Researcher: A threonine in one of the target's loops lies among leucine, tryptophan and lysine side chains of a nanobody. The target is a Telluribacter response regulator, possibly just one domain of it.

Target: MLNNVLVIDDDETSIFVTKHRIIKSGFAKNVLSFTYSHQAISYLEQLPSLTDAAPDMIFLDLNMPFMNGWKFLDLFTQHFLPRFPTTTVCILSSLIPSEEVKSTIPPYVIAFINKPLSTPDLEALINHENLESYFRSTSSNLQG

Starting nanobody: EVQLVESGGGLVQAGGSLRLSCVASGITGPLPHTAWYRQPPGNERDWVATILSKLTTSADSVKGRFTVSRDNAKNTLYLQMNSLEPEDTATYYCWDKEYEIWGQGTLVTVSS

Here is the predicted structure of the unmutated complex.
Amino acid sequence: MLNNVLVIDDDETSIFVTKHRIIKSGFAKNVLSFTYSHQAISYLEQLPSLTDAAPDMIFLDLNMPFMNGWKFLDLFTQHFLPRFPTTTVCILSSLIPSEEVKSTIPPYVIAFINKPLSTPDLEALINHENLESYFRSTSSNLQG
Amino acid sequence: EVQLVESGGGLVQAGGSLRLSCVASGITGPLPHTAWYRQPPGNERDWVATILSKLTTSADSVKGRFTVSRDNAKNTLYLQMNSLEPEDTATYYCWDKEYEIWGQGTLVTVSS
């Protein structure tokens, strides 16, 4: 189970559905949401580096007013990735980028999902090779 | 308990290569979320590279020159450093997310 998830999307109905399904599926313990990218940026700026409050995943809409999802990713790469090096991103948008565009985005963007976020989509994320360690107890691997 | 120990540091000429190791002890399974940081003399600690399961990311200053990898059978994180520059001179630390622990560091000195 992921500990902290952010949802960044200007559509309040999309936020409601996304948060509800994330919690109901047991994907994450905590979900915060922001209707503007700059609010999410301000939140991240207040966090200490390497804090356990850092998001494990951000669900990011691409089409948002003022600061779109692409600009958010640029700022995240430049200013937050060194401080939160284990954060991953899932693009959750009405339009999914072409394969050529996908090859040019940061590698910490591990998934691209059409809105609305579905139960099958969450099952695919739970089984994602880069998230599997969150859904298998690491404490069962300790011998002592 | 759980400990991280870096090794492989030393003196190398500019343009040379080194391979750093970070060995985890006190655990029987992999550490899926680990990173390399470095602290240049008299400066703040800087992020170098991260491994998340099979995903890797790195700082722009080292892209194309440094490669992070992991051997789960040996509980060892590696940093392969190529085309070293004097600006890469630092103490290199590994960090683990789950246990929130640091290694003691290994010194890399790159001479011109």
């Amino acid at each position: 189970m992921l500990n902290n998830v952010l949802v960044i999307d200007d559509d309040e109905t999309s936020i409601f559905v996304t948060k509800h399904r994330i919690i109901k599926s047991g994907f994450a313990k905590n979900v915060l949401s922001f209707t503007y990218s700059h609010q999410a940026i301000s939140y991240l700026e207040q966090l200490p580096s390497l804090t356990d409050a850092a998001p494990d995943m951000i669900f990011l809409d691409l089409n948002m007013p003022f600061m779109n999802g692409w600009k958010f990713l640029d700022l995240f790469t430049q200013h937050f990735l060194p401080r939160f090096p284990t954060t991953t991103v899932c693009i959750l948008s009405s339009l999914i980028p072409s394969e050529e565009v996908k090859s040019t985005i940061p590698p910490y963007v591990i998934a691209f999902i059409n809105k609305p976020l579905s139960t099958p989509d969450l099952e695919a994320l739970i089984n994602h090779e880069n998230l599997e360690s969150y859904f298998r107890s690491t404490s069962s691997n300790l011998q002592g | 308990e759980v400990q991280l120990v870096e090794s492989g540091g030393g003196l190398v000429q500019a343009g040379g290569s080194l391979r750093l190791s970070c060995v985890a002890s006190g655990i029987t399974g992999p550490l899926p979320h680990t990173a390399w940081y470095r602290q240049p003399p008299g400066n703040e600690r800087d992020w170098v590279a991260t491994i998340l399961s099979k995903l890797t990311t790195s700082a722009d200053s080292v892209k194309g020159r440094f490669t992070v990898s992991r051997d789960n059978a040996k509980n060892t994180l590696y940093l392969q450093m190529n085309s070293l520059e004097p600006e890469d001179t630092a103490t290199y630390y590994c960090w683990d997310k789950e246990y929130e622990i640091w290694g003691q560091g290994t010194l890399v000195t790159v001479s011109s």

Modeller: That is the target's Thr86, numbering each chain sequentially rather than by an antibody scheme. All structures and effects on binding here are computed, not measured. Each trial makes one nanobody replacement in the template, the best design so far.

Researcher: Nanobody Thr50, in CDR2, rests against the target's Pro85. What does Thr50Trp do?

Modeller: Predicted binding is greatly reduced. No reliable complex emerges, perhaps because the indole is too bulky here.

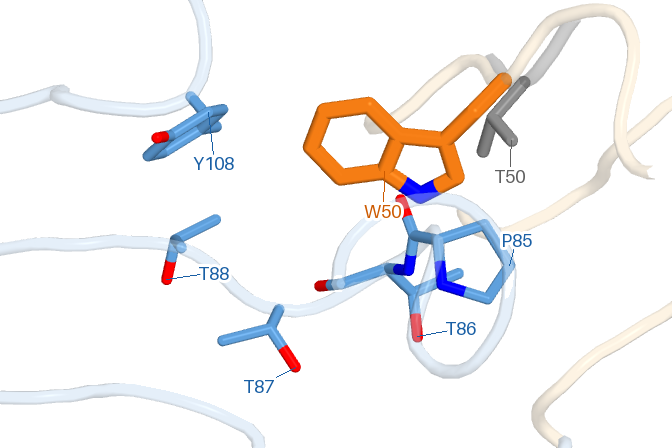
Thr50Trp near target Pro85 and Thr86, with the old side chain gray, the new one orange and target residues blue. These views use one predicted model apiece and draw its polar contacts as dashes; the text follows the consensus of the predictions, so the two can differ.

Researcher: Leu52, also in CDR2, contacts target Thr86. And Leu52Trp?

Modeller: It is predicted to be strongly deleterious. The placement of the nanobody becomes uncertain, and a large rigid ring may fit poorly where leucine sits.

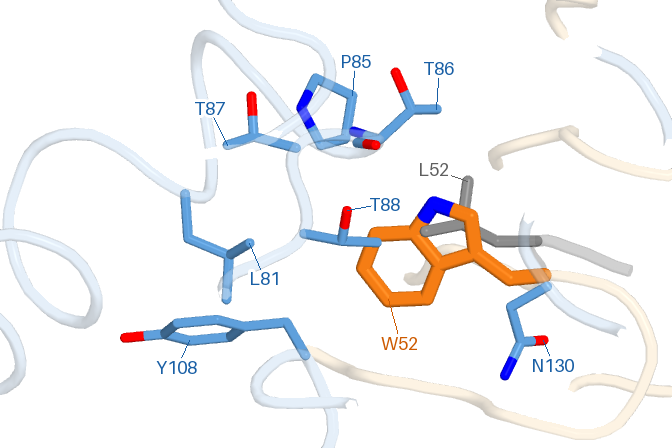
Leu52Trp with target Pro85, Thr86 and Thr88.

Researcher: Ser53 in CDR2 touches target Asn130. How does Ser53Asn fare?

Modeller: Predicted binding is improved, and this becomes the template. Asn53 keeps that contact and adds hydrogen bonds to the target's Asn130 backbone and Ser133. Its amide, able to both donate and accept, probably reaches partners that the shorter serine misses.

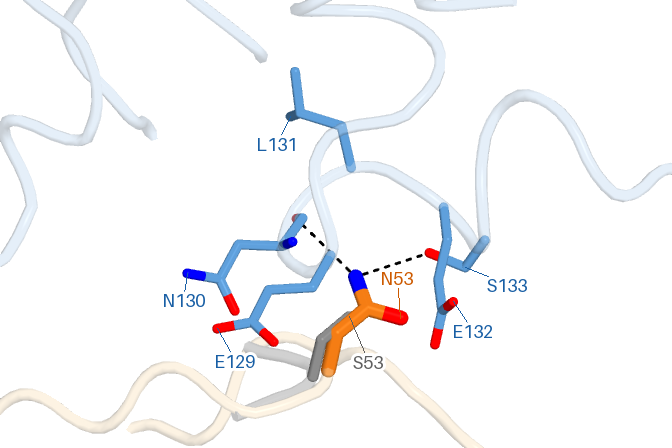
Ser53Asn with target Asn130 and Ser133.

Researcher: In CDR1, Pro32 lies against the target's helical Ser133. What about Pro32Phe?

Modeller: The variant is far less likely to bind, by the model, and has no dependable pose. Phenylalanine adds bulk and removes proline's restraint on the loop, and either could matter.

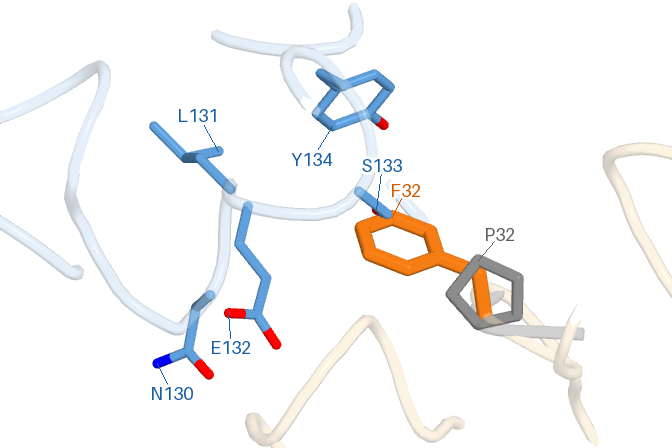
Pro32Phe, laid onto the template's pose, near target Ser133 and Tyr134.

Researcher: Leu55 in CDR2 contacts target Pro107 and Asn130, and its backbone hydrogen-bonds to the latter. What follows from Leu55Ile?

Modeller: Predicted affinity is much lower, with no convincing arrangement of the chains. Isoleucine matches leucine in size but branches nearer the backbone, so shape seems important.

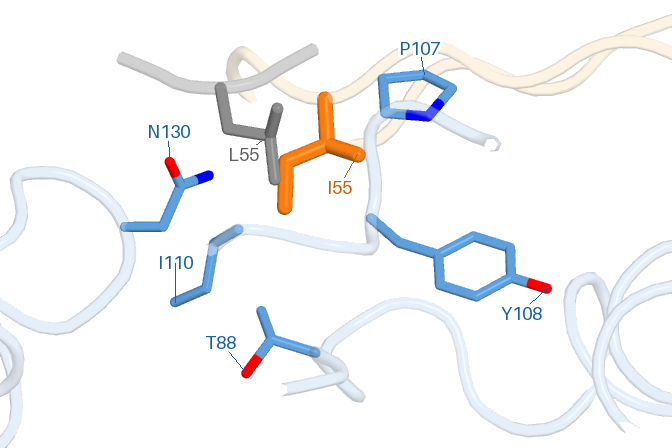
Leu55Ile with target Pro107 and Asn130.

Researcher: Trp95 in CDR3 touches target Leu50 and Thr86. How about Trp95Tyr?

Modeller: That is expected to reduce affinity sharply. The binding geometry is unresolved, but the smaller, more polar ring may cover those residues less well.

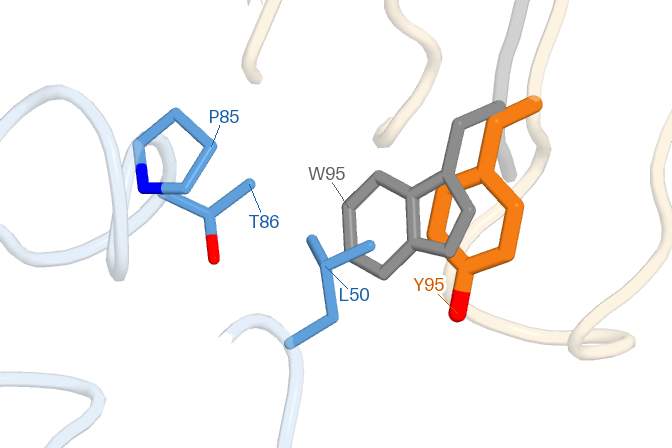
Trp95Tyr with target Leu50, Pro85 and Thr86.

Researcher: Back at Leu55, against target Pro107 and Asn130, what does Leu55His give?

Modeller: Predicted binding is severely reduced, again without a trustworthy pose. A flat, polar imidazole is presumably a poor substitute for leucine's hydrocarbon tip.

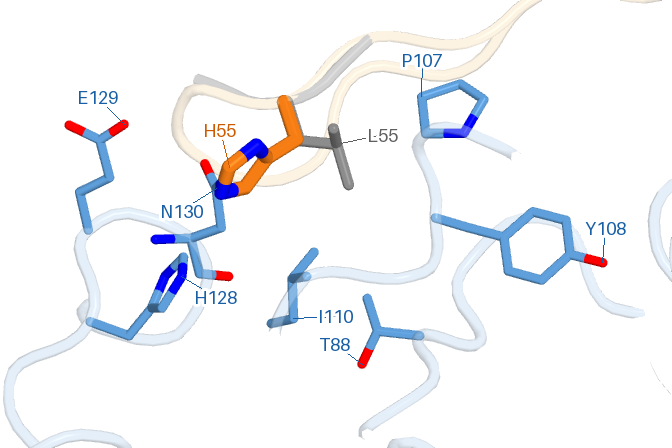
Leu55His, laid onto the template's pose, near target Pro107 and Asn130.

Researcher: In the template, CDR3's Lys97 forms a salt bridge with target Asp56, touches Thr86 and hydrogen-bonds to Tyr134. What happens with Lys97Val?

Modeller: It is predicted to be highly deleterious. Valine only grazes Thr86, and both polar links vanish. Nanobody Trp95 also loses Thr86, though Asn53 picks up target Glu132. A short, neutral side chain seems unable to replace lysine's reach and charge.

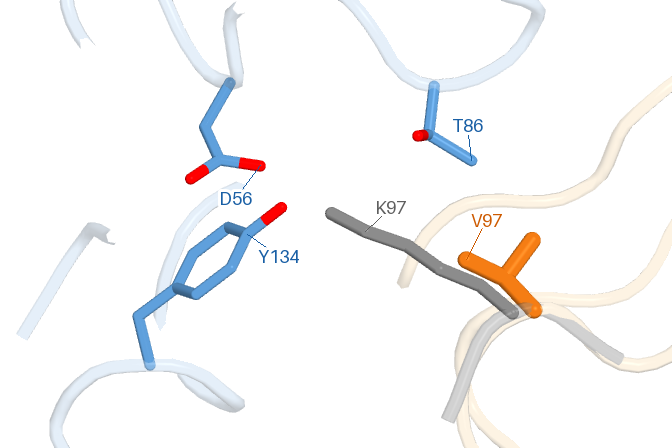
Lys97Val with target Asp56, Thr86 and Tyr134.

Researcher: And Leu55Val, where leucine meets target Pro107 and Asn130?

Modeller: Predicted affinity is far lower. Valine still touches Pro107 but loses Asn130, including the backbone hydrogen bond. Together with isoleucine and histidine, this suggests that leucine's particular shape helps seat the loop.

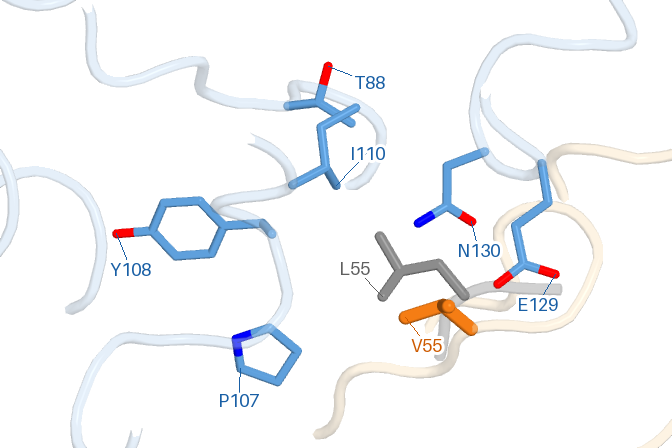
Leu55Val with target Pro107 and Asn130.

Researcher: What if Leu52, beside target Thr86, is changed by Leu52Tyr?

Modeller: The design is much less likely to bind, by the model. Tyrosine touches target Thr86, Thr88 and Tyr134, hydrogen-bonding to the last, while nanobody Trp95 loses Thr86. Those new contacts don't explain the drop, but both aromatics tried here may disturb the surrounding fit.

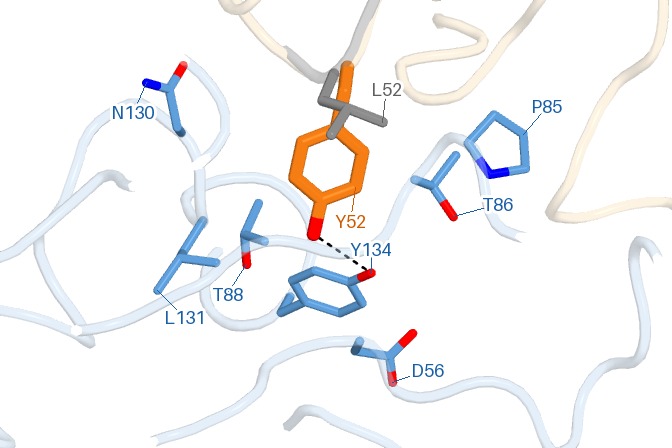
Leu52Tyr with target Thr86, Thr88 and Tyr134.

Researcher: Lys97 engages target Asp56, Thr86 and Tyr134. How does Lys97Ser compare?

Modeller: Predicted binding is greatly reduced. Serine merely brushes Thr86. Nanobody Thr50 gains a hydrogen bond to the target's Pro85 backbone, but Thr57 loses target Pro107 and Trp95 loses Thr86. Polarity without length or charge appears insufficient.

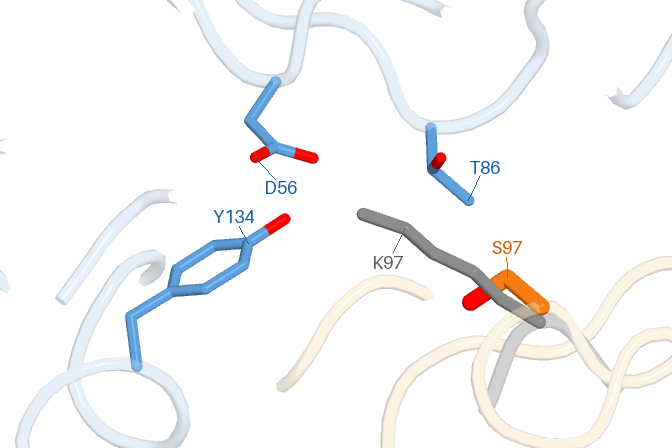
Lys97Ser with target Asp56, Thr86 and Tyr134.

Researcher: Ala35 in CDR1 makes only glancing contact with target Pro85. What about Ala35Gln?

Modeller: It is expected to reduce affinity markedly, and no credible pose results. There may be too little room for a longer, polar side chain.

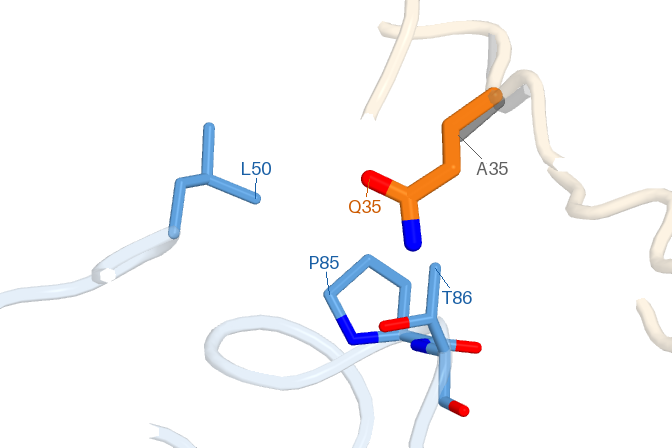
Ala35Gln, laid onto the template's pose, near target Leu50, Pro85 and Thr86.

Researcher: What does Lys97Gln do, given lysine's links to target Asp56, Thr86 and Tyr134?

Modeller: Predicted affinity is lower, though the loss is smaller than with valine or serine. Glutamine touches and hydrogen-bonds to Thr86, which may partly compensate. Nanobody Asn53 gains target Glu132, and Trp95 loses Thr86. All three replacements give up the Asp56 salt bridge, so the positive charge probably matters.

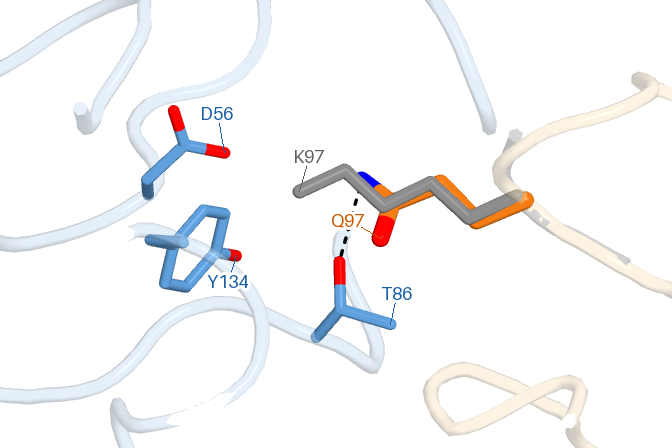
Lys97Gln with target Asp56, Thr86 and Tyr134.

Researcher: Thr50 sits against target Pro85. How does Thr50Ile turn out?

Modeller: It is predicted to be strongly deleterious. Isoleucine touches both Pro85 and Thr86, but nanobody Thr57 loses target Pro107. Like tryptophan, it adds bulk and removes a hydroxyl, and either change might unsettle CDR2.

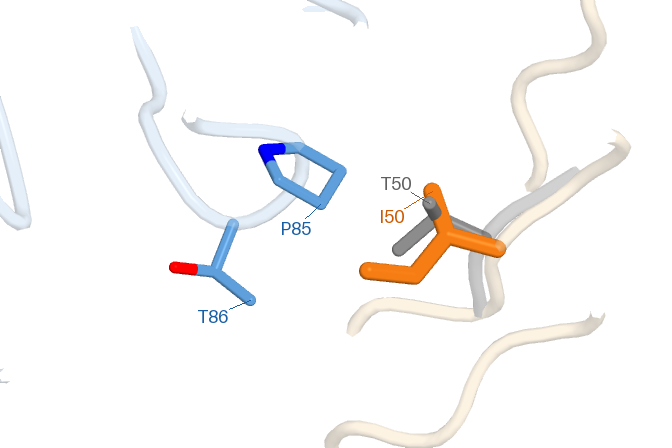
Thr50Ile with target Pro85 and Thr86.

Researcher: His33 in CDR1 hydrogen-bonds to target Ser133 and rests against Tyr134. What about His33Arg?

Modeller: It is expected to enhance affinity and is carried forward. Arginine keeps both interactions, while nanobody Lys97 loses its hydrogen bond to Tyr134. The contacts don't account for the gain, although a flexible, positively charged side chain can sit favorably against an aromatic ring.

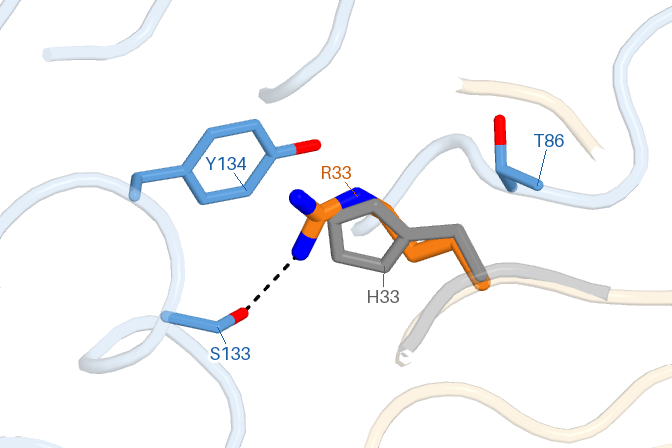
His33Arg with target Thr86, Ser133 and Tyr134.

Researcher: Which design is best overall?

Modeller: Ser53Asn/His33Arg. Its predicted binding is greatly improved over the start, and its interface is modelled with confidence.

Final nanobody: EVQLVESGGGLVQAGGSLRLSCVASGITGPLPRTAWYRQPPGNERDWVATILNKLTTSADSVKGRFTVSRDNAKNTLYLQMNSLEPEDTATYYCWDKEYEIWGQGTLVTVSS

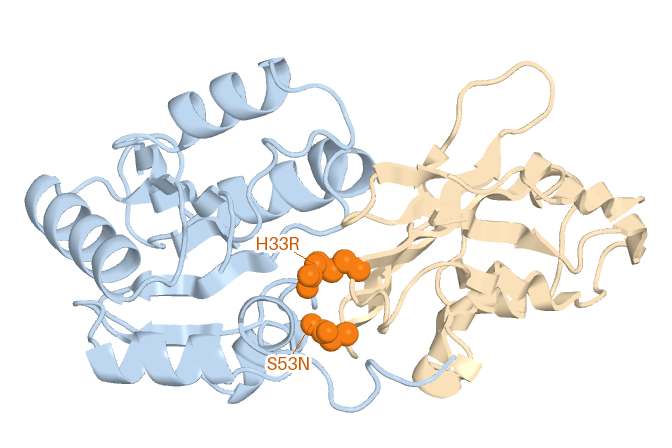
The whole final complex, with the target pale blue, the nanobody pale orange and the side chains of Ser53Asn/His33Arg as orange spheres.

Researcher: So what does this target want from a binder?

Modeller: The predictions favor a close fit around the target's Pro85 and Thr86, supplied by the nanobody's small Ala35 and Thr50, aliphatic Leu52 and broad Trp95. They favor leucine at nanobody position 55 against target Pro107, and a long, positive Lys97 reaching target Asp56. Along the target's Asn130, Ser133 and Tyr134, they prefer hydrogen-bonding Asn53 and Arg33 beside compact Pro32. Framework Tyr37, Trp47 and Trp102 cover target Leu50, Leu81, Pro82 and Pro85, though no trial varies them.

The predictions argue against extra bulk at nanobody positions 32, 35, 50 and 52, a smaller ring at 95, near substitutes for Leu55 and loss of charge at 97. They also caution against treating an added contact as a gain when a neighboring residue loses its own.